# Substitutions in a minibinder against a mycobacterial acyl carrier protein

The starting design was a helical minibinder of 92 residues, set against acyl carrier protein from Mycobacteriaceae.

Target sequence: MDETQSNSNLPEGTQPAGAPAPRPDLTVAEMREWLRKAVATATSQSPDAIDETTPLIELGLSSRDAVAMASDIEDLTGVTLTATVLFRHPTIESLATVIIEGEPEPPSTDDEDWSRTAT

Starting binder: PSLDELYELIQRYRSQSDSLPPEDKKYFRFAEEILEEFRRRRREREREIEGLPEEERRRRLREEEREERRYEKFLGFEAPFYALIRYFEANQ

Predicted starting complex, target first:
Amino acid sequence: MDETQSNSNLPEGTQPAGAPAPRPDLTVAEMREWLRKAVATATSQSPDAIDETTPLIELGLSSRDAVAMASDIEDLTGVTLTATVLFRHPTIESLATVIIEGEPEPPSTDDEDWSRTAT
Amino acid sequence: PSLDELYELIQRYRSQSDSLPPEDKKYFRFAEEILEEFRRRRREREREIEGLPEEERRRRLREEEREERRYEKFLGFEAPFYALIRYFEANQ
């Protein structure tokens, strides 16, 4: 089967990213749109059905899809997403903001308190 | 530590995790789900490559190693995760 797509550079007409692909200088609004489409695809829902204020896990995004999405976002934006970031900013609205504008660096104080509660 | 070692640590402390504050408990469970997914996908891949020629098997195993590093990067092995594990170990 010559359709192994191993190395032919001619997938049908180009990769889907031939459309206006997101760029490293994306706006927050563009990132929200990208995320909504990505989540809709991963969960087999219409993009219009995706609530940008509902945590992604509650929208049905699997752990596998979360890892894949984080990798795609890093390829697209150069921003490394970890599980901690996704958990702290679990909605499309909040995650898009953090990806584009950066996470406000918490001072070290609040993070350390939960790890010392038993002392 | 490897992802398998992290999974074993998470399983060891799973019952203690129920007493964590809600956000920490959700984080613990989320990390557990990610590790369970990785282990499930690894088992599926190993079955898929069984019986393939040795060269193809090696190629598929290299792909699995890259996937493992993606999971490691996503989990981050970040200070909050390690601090949680060390907290449980100190309170054994």

Every structure and outcome here reflects a computed view of the interface, not a laboratory measurement.

The binder met the target through helices 2 and 3. On helix 2, Lys26 and Tyr27 lay against target Phe87, and Tyr27 hydrogen-bonded to target Thr84. Binder Phe30 touched target Ile57, Ala83 and Leu86, while binder Ile34, Glu37 and Arg41 lined target Ser63 and Arg64.

On helix 3, Tyr71 rested on target Val67, and Lys73 formed a salt bridge with target Glu74. Binder Phe74 sat among target Ala66, Val67, Ala70, Thr82, Ala83 and Leu86, its backbone hydrogen-bonded to that of Ala83. Each substitution below was made in the binder, on the best design so far, called the current lead.

## Design 1: Lys73→Tyr, Phe74→Gly, Pro80→Glu, Ala83→Leu

This variant's predicted affinity was far lower than the starting design's. No reliable binding arrangement emerged. Tyrosine lacked the charge to pair with target Glu74, and glycine offered no side chain to the hydrophobic patch. The binder's Pro80 and Ala83, on helix 4, had made no steady contact, though no single substitution could be blamed.

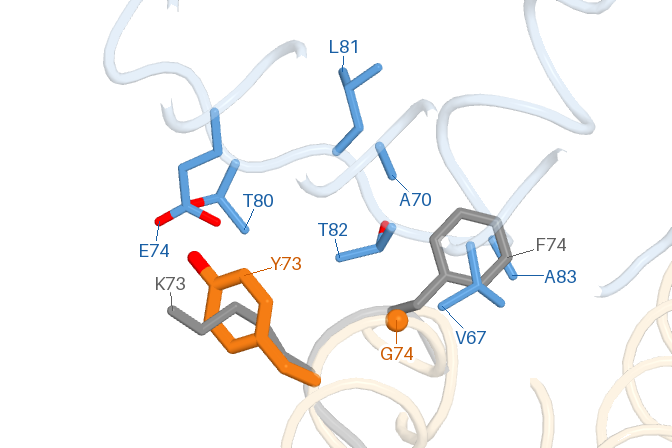
Phe74→Gly and Lys73→Tyr overlaid on the earlier pose near target Val67, Glu74 and Ala83, with old side chains gray, new ones orange and target residues blue. Dashes in these pictures mark polar contacts in a single prediction; some don't hold up in repeat predictions, and the text doesn't count them.

## Design 2: Leu75→Ala

Relative to the current lead, predicted binding improved. Leu75, on helix 3, had only grazed target Ala83. Alanine made no steady contact, but binder Phe77, in the following loop, now rested on that target residue. Trimming the leucine may have let the loop settle closer. This design became the current lead.

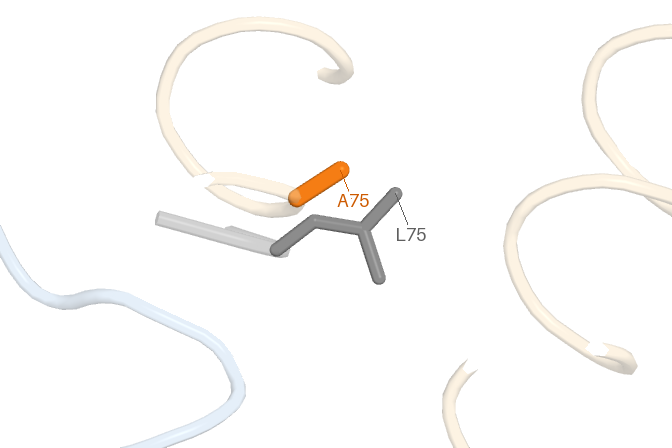
Leu75→Ala, with the old binder overlaid on the new pose and no target residue near enough to draw.

## Design 3: Tyr27→Met

Swapped into the current lead, this substitution impaired modelled binding. Methionine still touched target Phe87 but lost both the packing and the hydrogen bond at target Thr84. Tyrosine's flat ring and hydroxyl apparently served both neighbors better than a flexible, nonpolar chain.

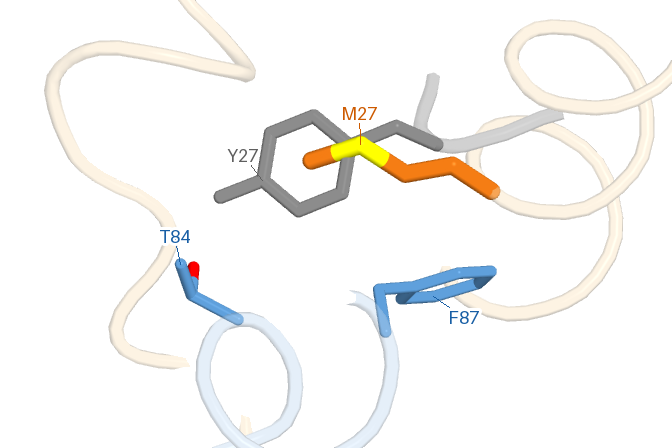
Tyr27→Met beside target Thr84 and Phe87.

## Design 4: Asp24→Glu, Lys73→Leu, Phe74→Ile, Phe77→Met

Together these substitutions hurt predicted binding severely. The binder's placement became uncertain. Asp24, on helix 2, had no steady contact to lose, but the other changes removed the charge facing target Glu74 and both rings near target Ala83. Their separate costs were unknown.

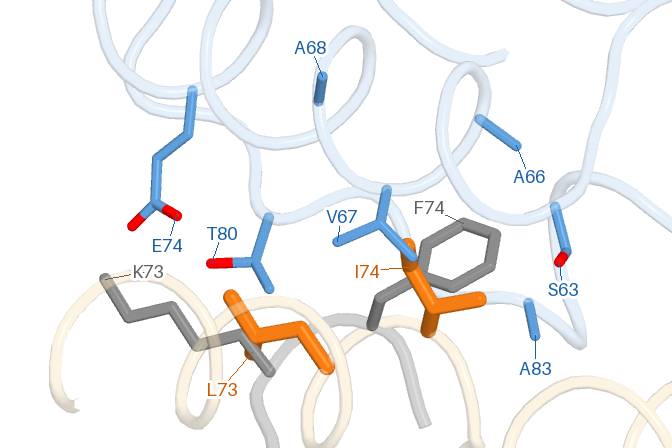
Phe74→Ile and Lys73→Leu overlaid on the earlier pose near target Val67, Glu74 and Ala83.

## Design 5: Ile34→Leu, Lys73→Arg, Tyr82→Phe, Ala83→Pro

This variant was predicted to leave the binder less able to bind than the current lead. Binder Leu34 packed against target Ser63, and binder Arg73 kept the salt bridge while adding a hydrogen bond to target Thr80. However, binder Tyr27 lost its packing on target Thr84, and binder Phe77 left target Ala83.

On helix 4, position 82 stayed clear of the target, and position 83 lost a faint touch on target Trp114. Proline may have distorted that helix, but its effect was not isolated.

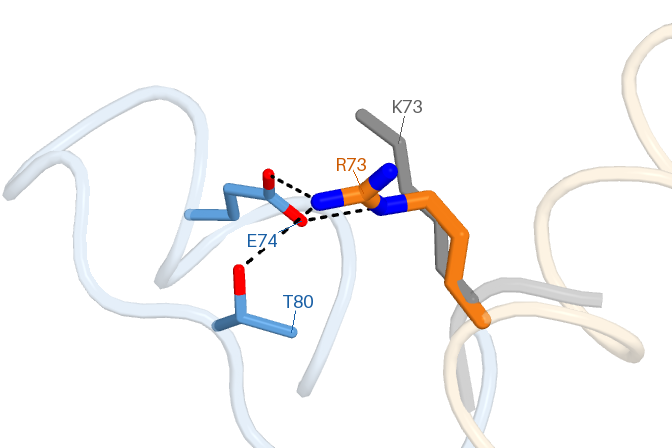
Lys73→Arg beside target Glu74 and Thr80.

## Design 6: Phe74→Leu

Against the target, this variant performed far worse than the current lead in the prediction. It found no dependable pose. Leucine preserved hydrophobicity, so the patch between target Val67 and Leu86 seemed to need the size and flat shape of the ring as well.

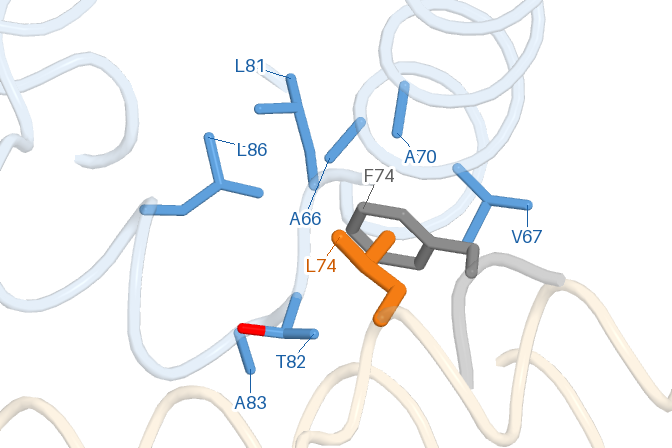
Phe74→Leu among target Ala66, Val67, Ala70, Leu81, Thr82, Ala83 and Leu86.

## Design 7: Gly76→Gln

Computed affinity fell far below the current lead's. The complex could not be placed with confidence. Gly76, in the loop after helix 3, had brushed target Thr82 and Thr84. Glutamine may have crowded that approach or resisted a backbone turn that glycine makes easily.

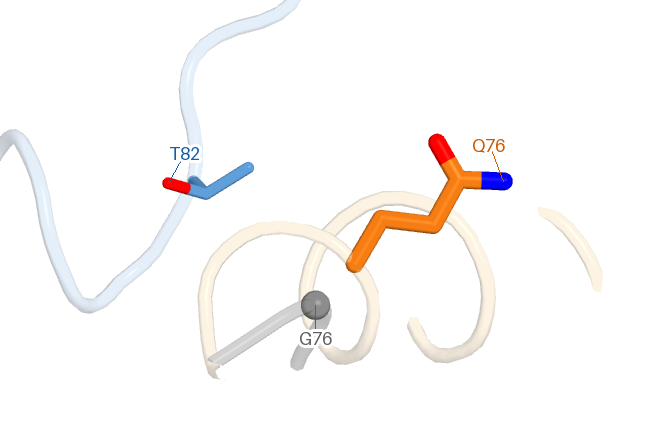
Gly76→Gln overlaid on the earlier pose beside target Thr82.

## Design 8: Lys73→Thr

Predicted binding deteriorated sharply relative to the current lead. No convincing pose remained. Short, neutral threonine could not replace the salt bridge to target Glu74, and its branched shape tends to disfavor helices. As a lone substitution, it suggested that this position needed a long, positive side chain.

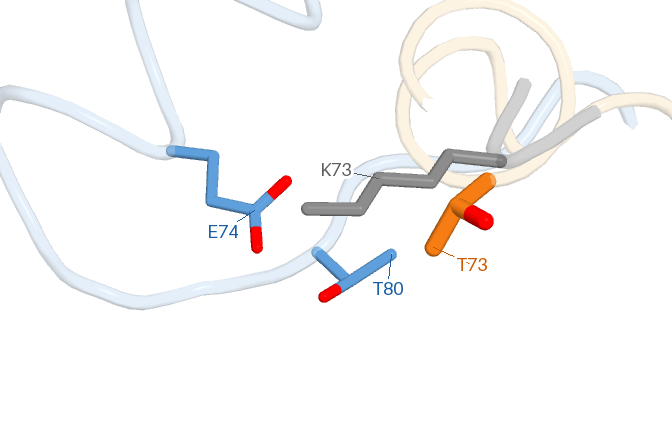
Lys73→Thr overlaid on the earlier pose near target Glu74 and Thr80.

## Design 9: Asp24→Gln, Glu37→Asp, Lys73→Asn, Phe74→Ala

Introduced into the current lead, these substitutions greatly impaired modelled binding. The pose was again unresolved. Binder Asp24 had made no steady contact, and binder Glu37 had only skimmed target Ser63 and Arg64. Losing the charge at 73 and the ring at 74 was the likelier cause, given Designs 6 and 8.

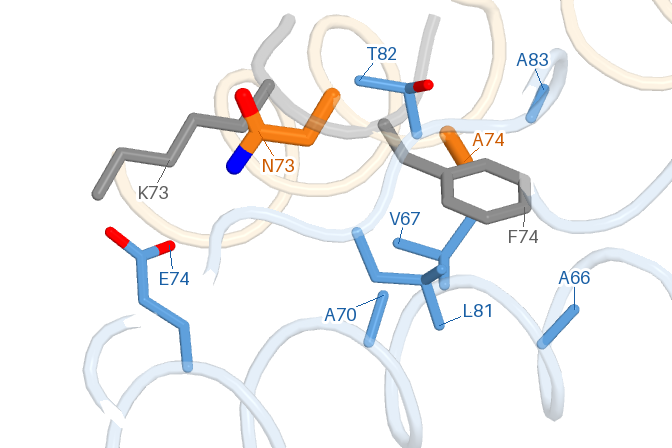
Phe74→Ala and Lys73→Asn overlaid on the earlier pose near target Val67, Glu74 and Ala83.

## Design 10: Arg29→Leu

This substitution helped predicted binding. Neither side chain at this helix 2 position touched the target steadily, and neighboring Phe30 lost a contact with target Phe87, so the contacts did not explain the gain. The design became the current lead, retaining Ala75.

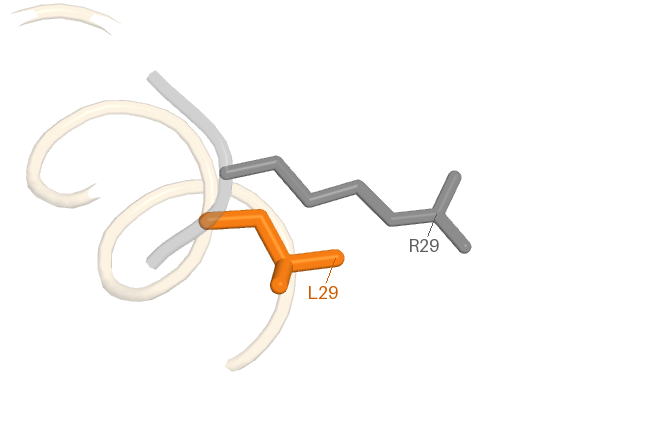
Arg29→Leu, with no target residue near enough to draw.

## Design 11: Glu64→Leu

The variant was expected to be less able to bind than the current lead. Binder position 64, on helix 3, made no steady target contact with either side chain, leaving the decline unexplained.

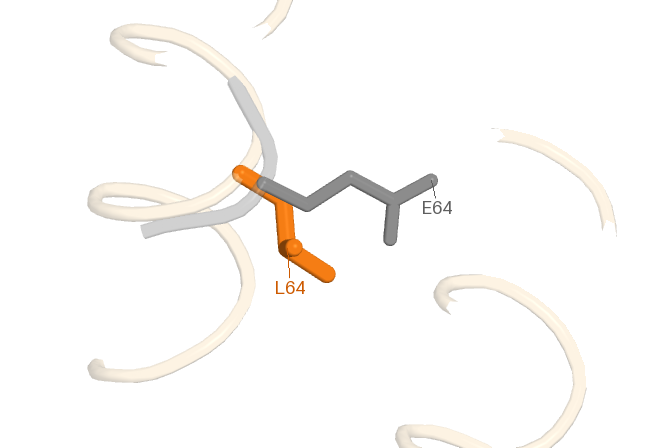
Glu64→Leu, with no target residue within drawing range.

## Design 12: Leu20→Met, Tyr27→Phe, Ile34→Phe, Phe77→Leu

In the prediction, this variant performed far worse than the current lead. The binder shifted on the target. Its Phe27 packed against target Thr84 and Phe87 but had no hydroxyl for the hydrogen bond. Its bulkier Phe34 pressed on target Ser63, and its Leu77 failed to keep the contact with target Ala83. Loop position 20 stayed out of contact. Any of the interface changes could have contributed.

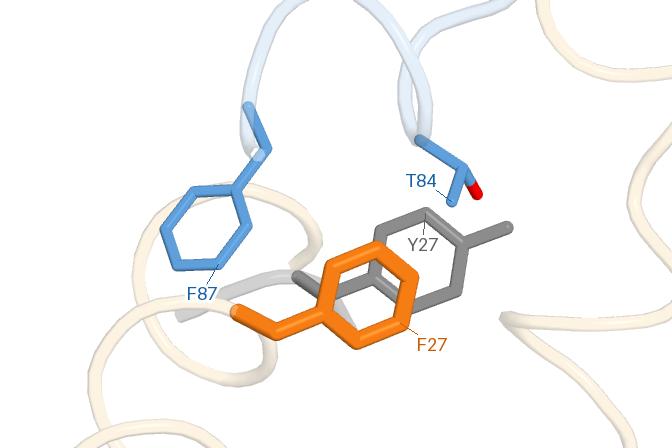
Tyr27→Phe beside target Thr84 and Phe87.

## Design 13: Pro21→Gln, Tyr27→Phe, Phe74→Val, Phe77→Tyr

Predicted affinity was much lower than the current lead's. No trustworthy pose was obtained. Binder Pro21, in a loop, had been out of contact, while the other substitutions removed the hydroxyl facing target Thr84, shrank the side chain on the hydrophobic patch and added polarity near target Ala83. Valine at 74 was the main suspect, since even leucine had not sufficed.

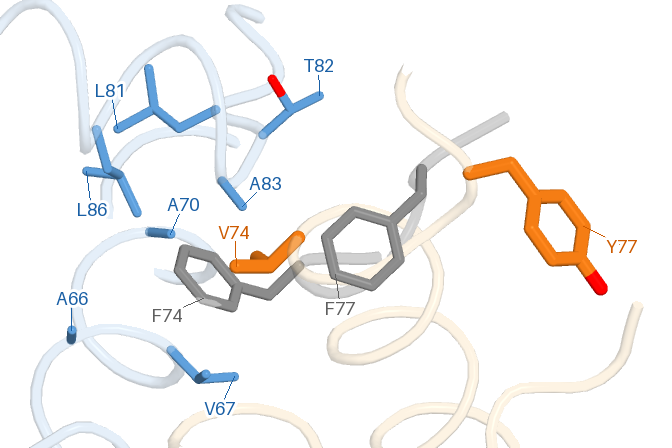
Phe74→Val and Phe77→Tyr with target Val67, Ala70, Thr82, Ala83 and Leu86.

## Design 14: Ala31→Ile, Glu33→Arg, Glu46→Leu, Lys73→Arg

Relative to the current lead, computed binding improved greatly. On helix 2, Ile31 lightly touched target Ala83, position 33 moved from target Ser63 to Ile57, and Leu46 made no steady contact. Binder Arg73 preserved the salt bridge with target Glu74. Binder Glu23 and Phe30 gained packing on target Phe87, and binder Ile34 on target Ser63, although packing on target Arg64, Ala66 and Ser71 was reduced.

Helix 2 may have seated better, but no substitution could take sole credit, and Arg73 had also appeared in the weaker Design 5. All four were carried forward into the current lead.

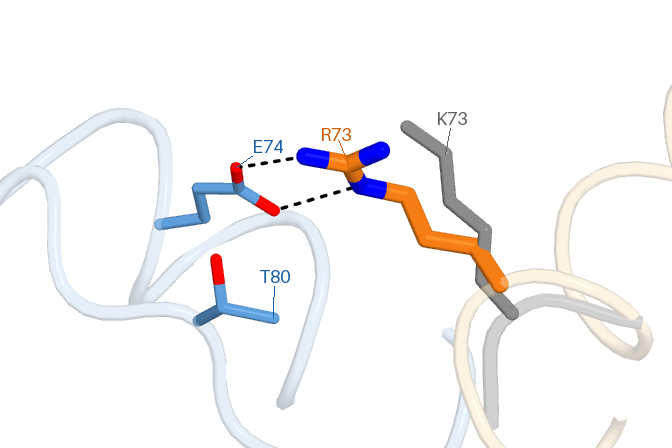
Lys73→Arg near target Glu74 and Thr80, with the old binder overlaid on the new pose.

## Design 15: Lys25→Arg

Swapped into the current lead, this substitution left predicted binding about the same. The helix 2 position kept its charge and stayed clear of the target. Binder Tyr71 lost a hydrogen bond to the backbone of target Arg64, with no evident cost. The lead was kept.

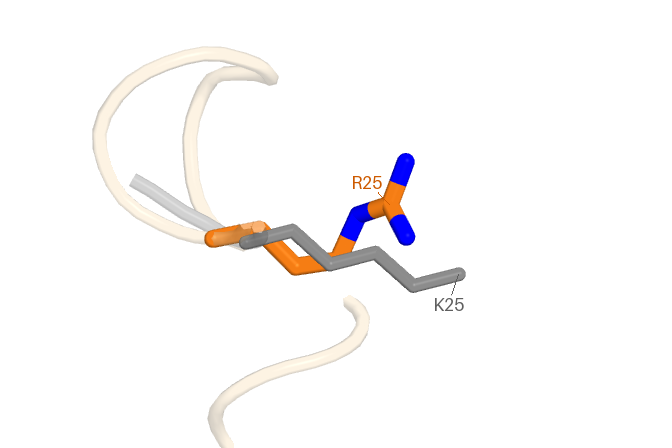
Lys25→Arg, with no target residue close enough to show.

## Design 16: Phe30→Ala

The substitution badly hurt modelled binding. The binder no longer had a well-defined pose. Its Phe30 had covered target Ala83, Leu86 and Phe87 from helix 2, and a methyl group was probably too small to bury that nonpolar surface.

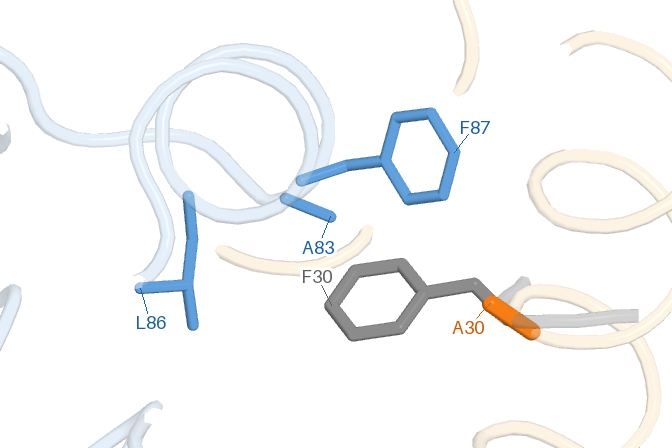
Phe30→Ala overlaid on the earlier pose near target Ala83, Leu86 and Phe87.

## Design 17: Lys26→Gly

This variant was predicted to be about as able to bind as the current lead. Packing on target Phe87 dwindled to a light touch, while binder Glu78 gained contact with target Thr82 and binder Phe74 lost it with target Leu81. The lysine seemed dispensable, perhaps because its neighbors also covered Phe87. The lead was unchanged.

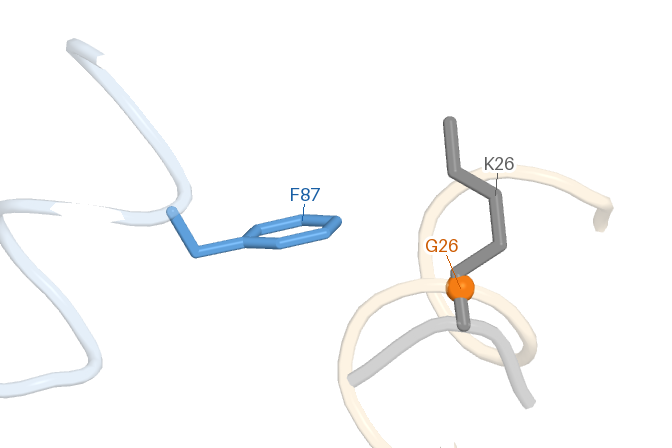
Lys26→Gly beside target Phe87.

## Design 18: Tyr27→Phe, Ile31→Val, Glu67→Lys, Tyr71→Lys

Against the target, the modelled variant fared far worse than the current lead. Binder Phe27 kept its packing but lost the hydrogen bond to target Thr84, as did binder Glu78, and binder Val31 fell short of target Ala83. On helix 3, Lys67 gave up a salt bridge to target Arg64, while Lys71 lost tyrosine's hydrogen bond and packing there and only grazed target Val67.

Binder Arg45 also drew near target Arg64. Positive charge gathering around that arginine plausibly contributed, and new contacts from binder Phe38 did not compensate.

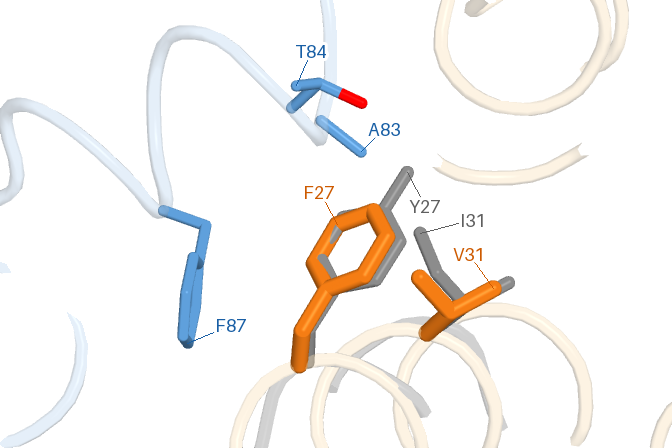
Tyr27→Phe and Ile31→Val near target Ala83, Thr84 and Phe87.

## The final design

Design 14 was the best overall, with a confidently modelled interface and far better predicted binding than the start. It carried Arg29→Leu, Ala31→Ile, Glu33→Arg, Glu46→Leu, Lys73→Arg and Leu75→Ala.

Final binder: PSLDELYELIQRYRSQSDSLPPEDKKYFLFIERILEEFRRRRRERLREIEGLPEEERRRRLREEEREERRYERFAGFEAPFYALIRYFEANQ

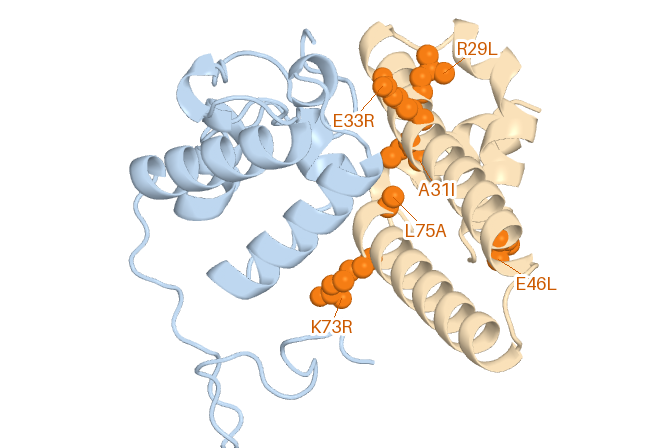
The final complex, with the target pale blue, the binder pale orange and side chains that differ from the start as orange spheres.

## What the predictions favored

The predictions favored phenylalanine at binder positions 30 and 74, covering the target's nonpolar surface from Val67 and Ala70 to Ala83, Leu86 and Phe87. They also favored tyrosine at binder 27, packing on target Phe87 and hydrogen-bonding to target Thr84, and lysine or arginine at binder 73, opposite target Glu74. In the binder's nearby turn, alanine was preferred to leucine at 75, and glycine to glutamine at 76.

Binder Glu37, Glu67 and Tyr71 supplied polar partners around target Ser63 and Arg64, although none was tested alone. The changes to avoid were shrinking either central ring, removing the charge at binder 73, crowding the loop at binder 76 and, less certainly, adding positive charge near target Arg64.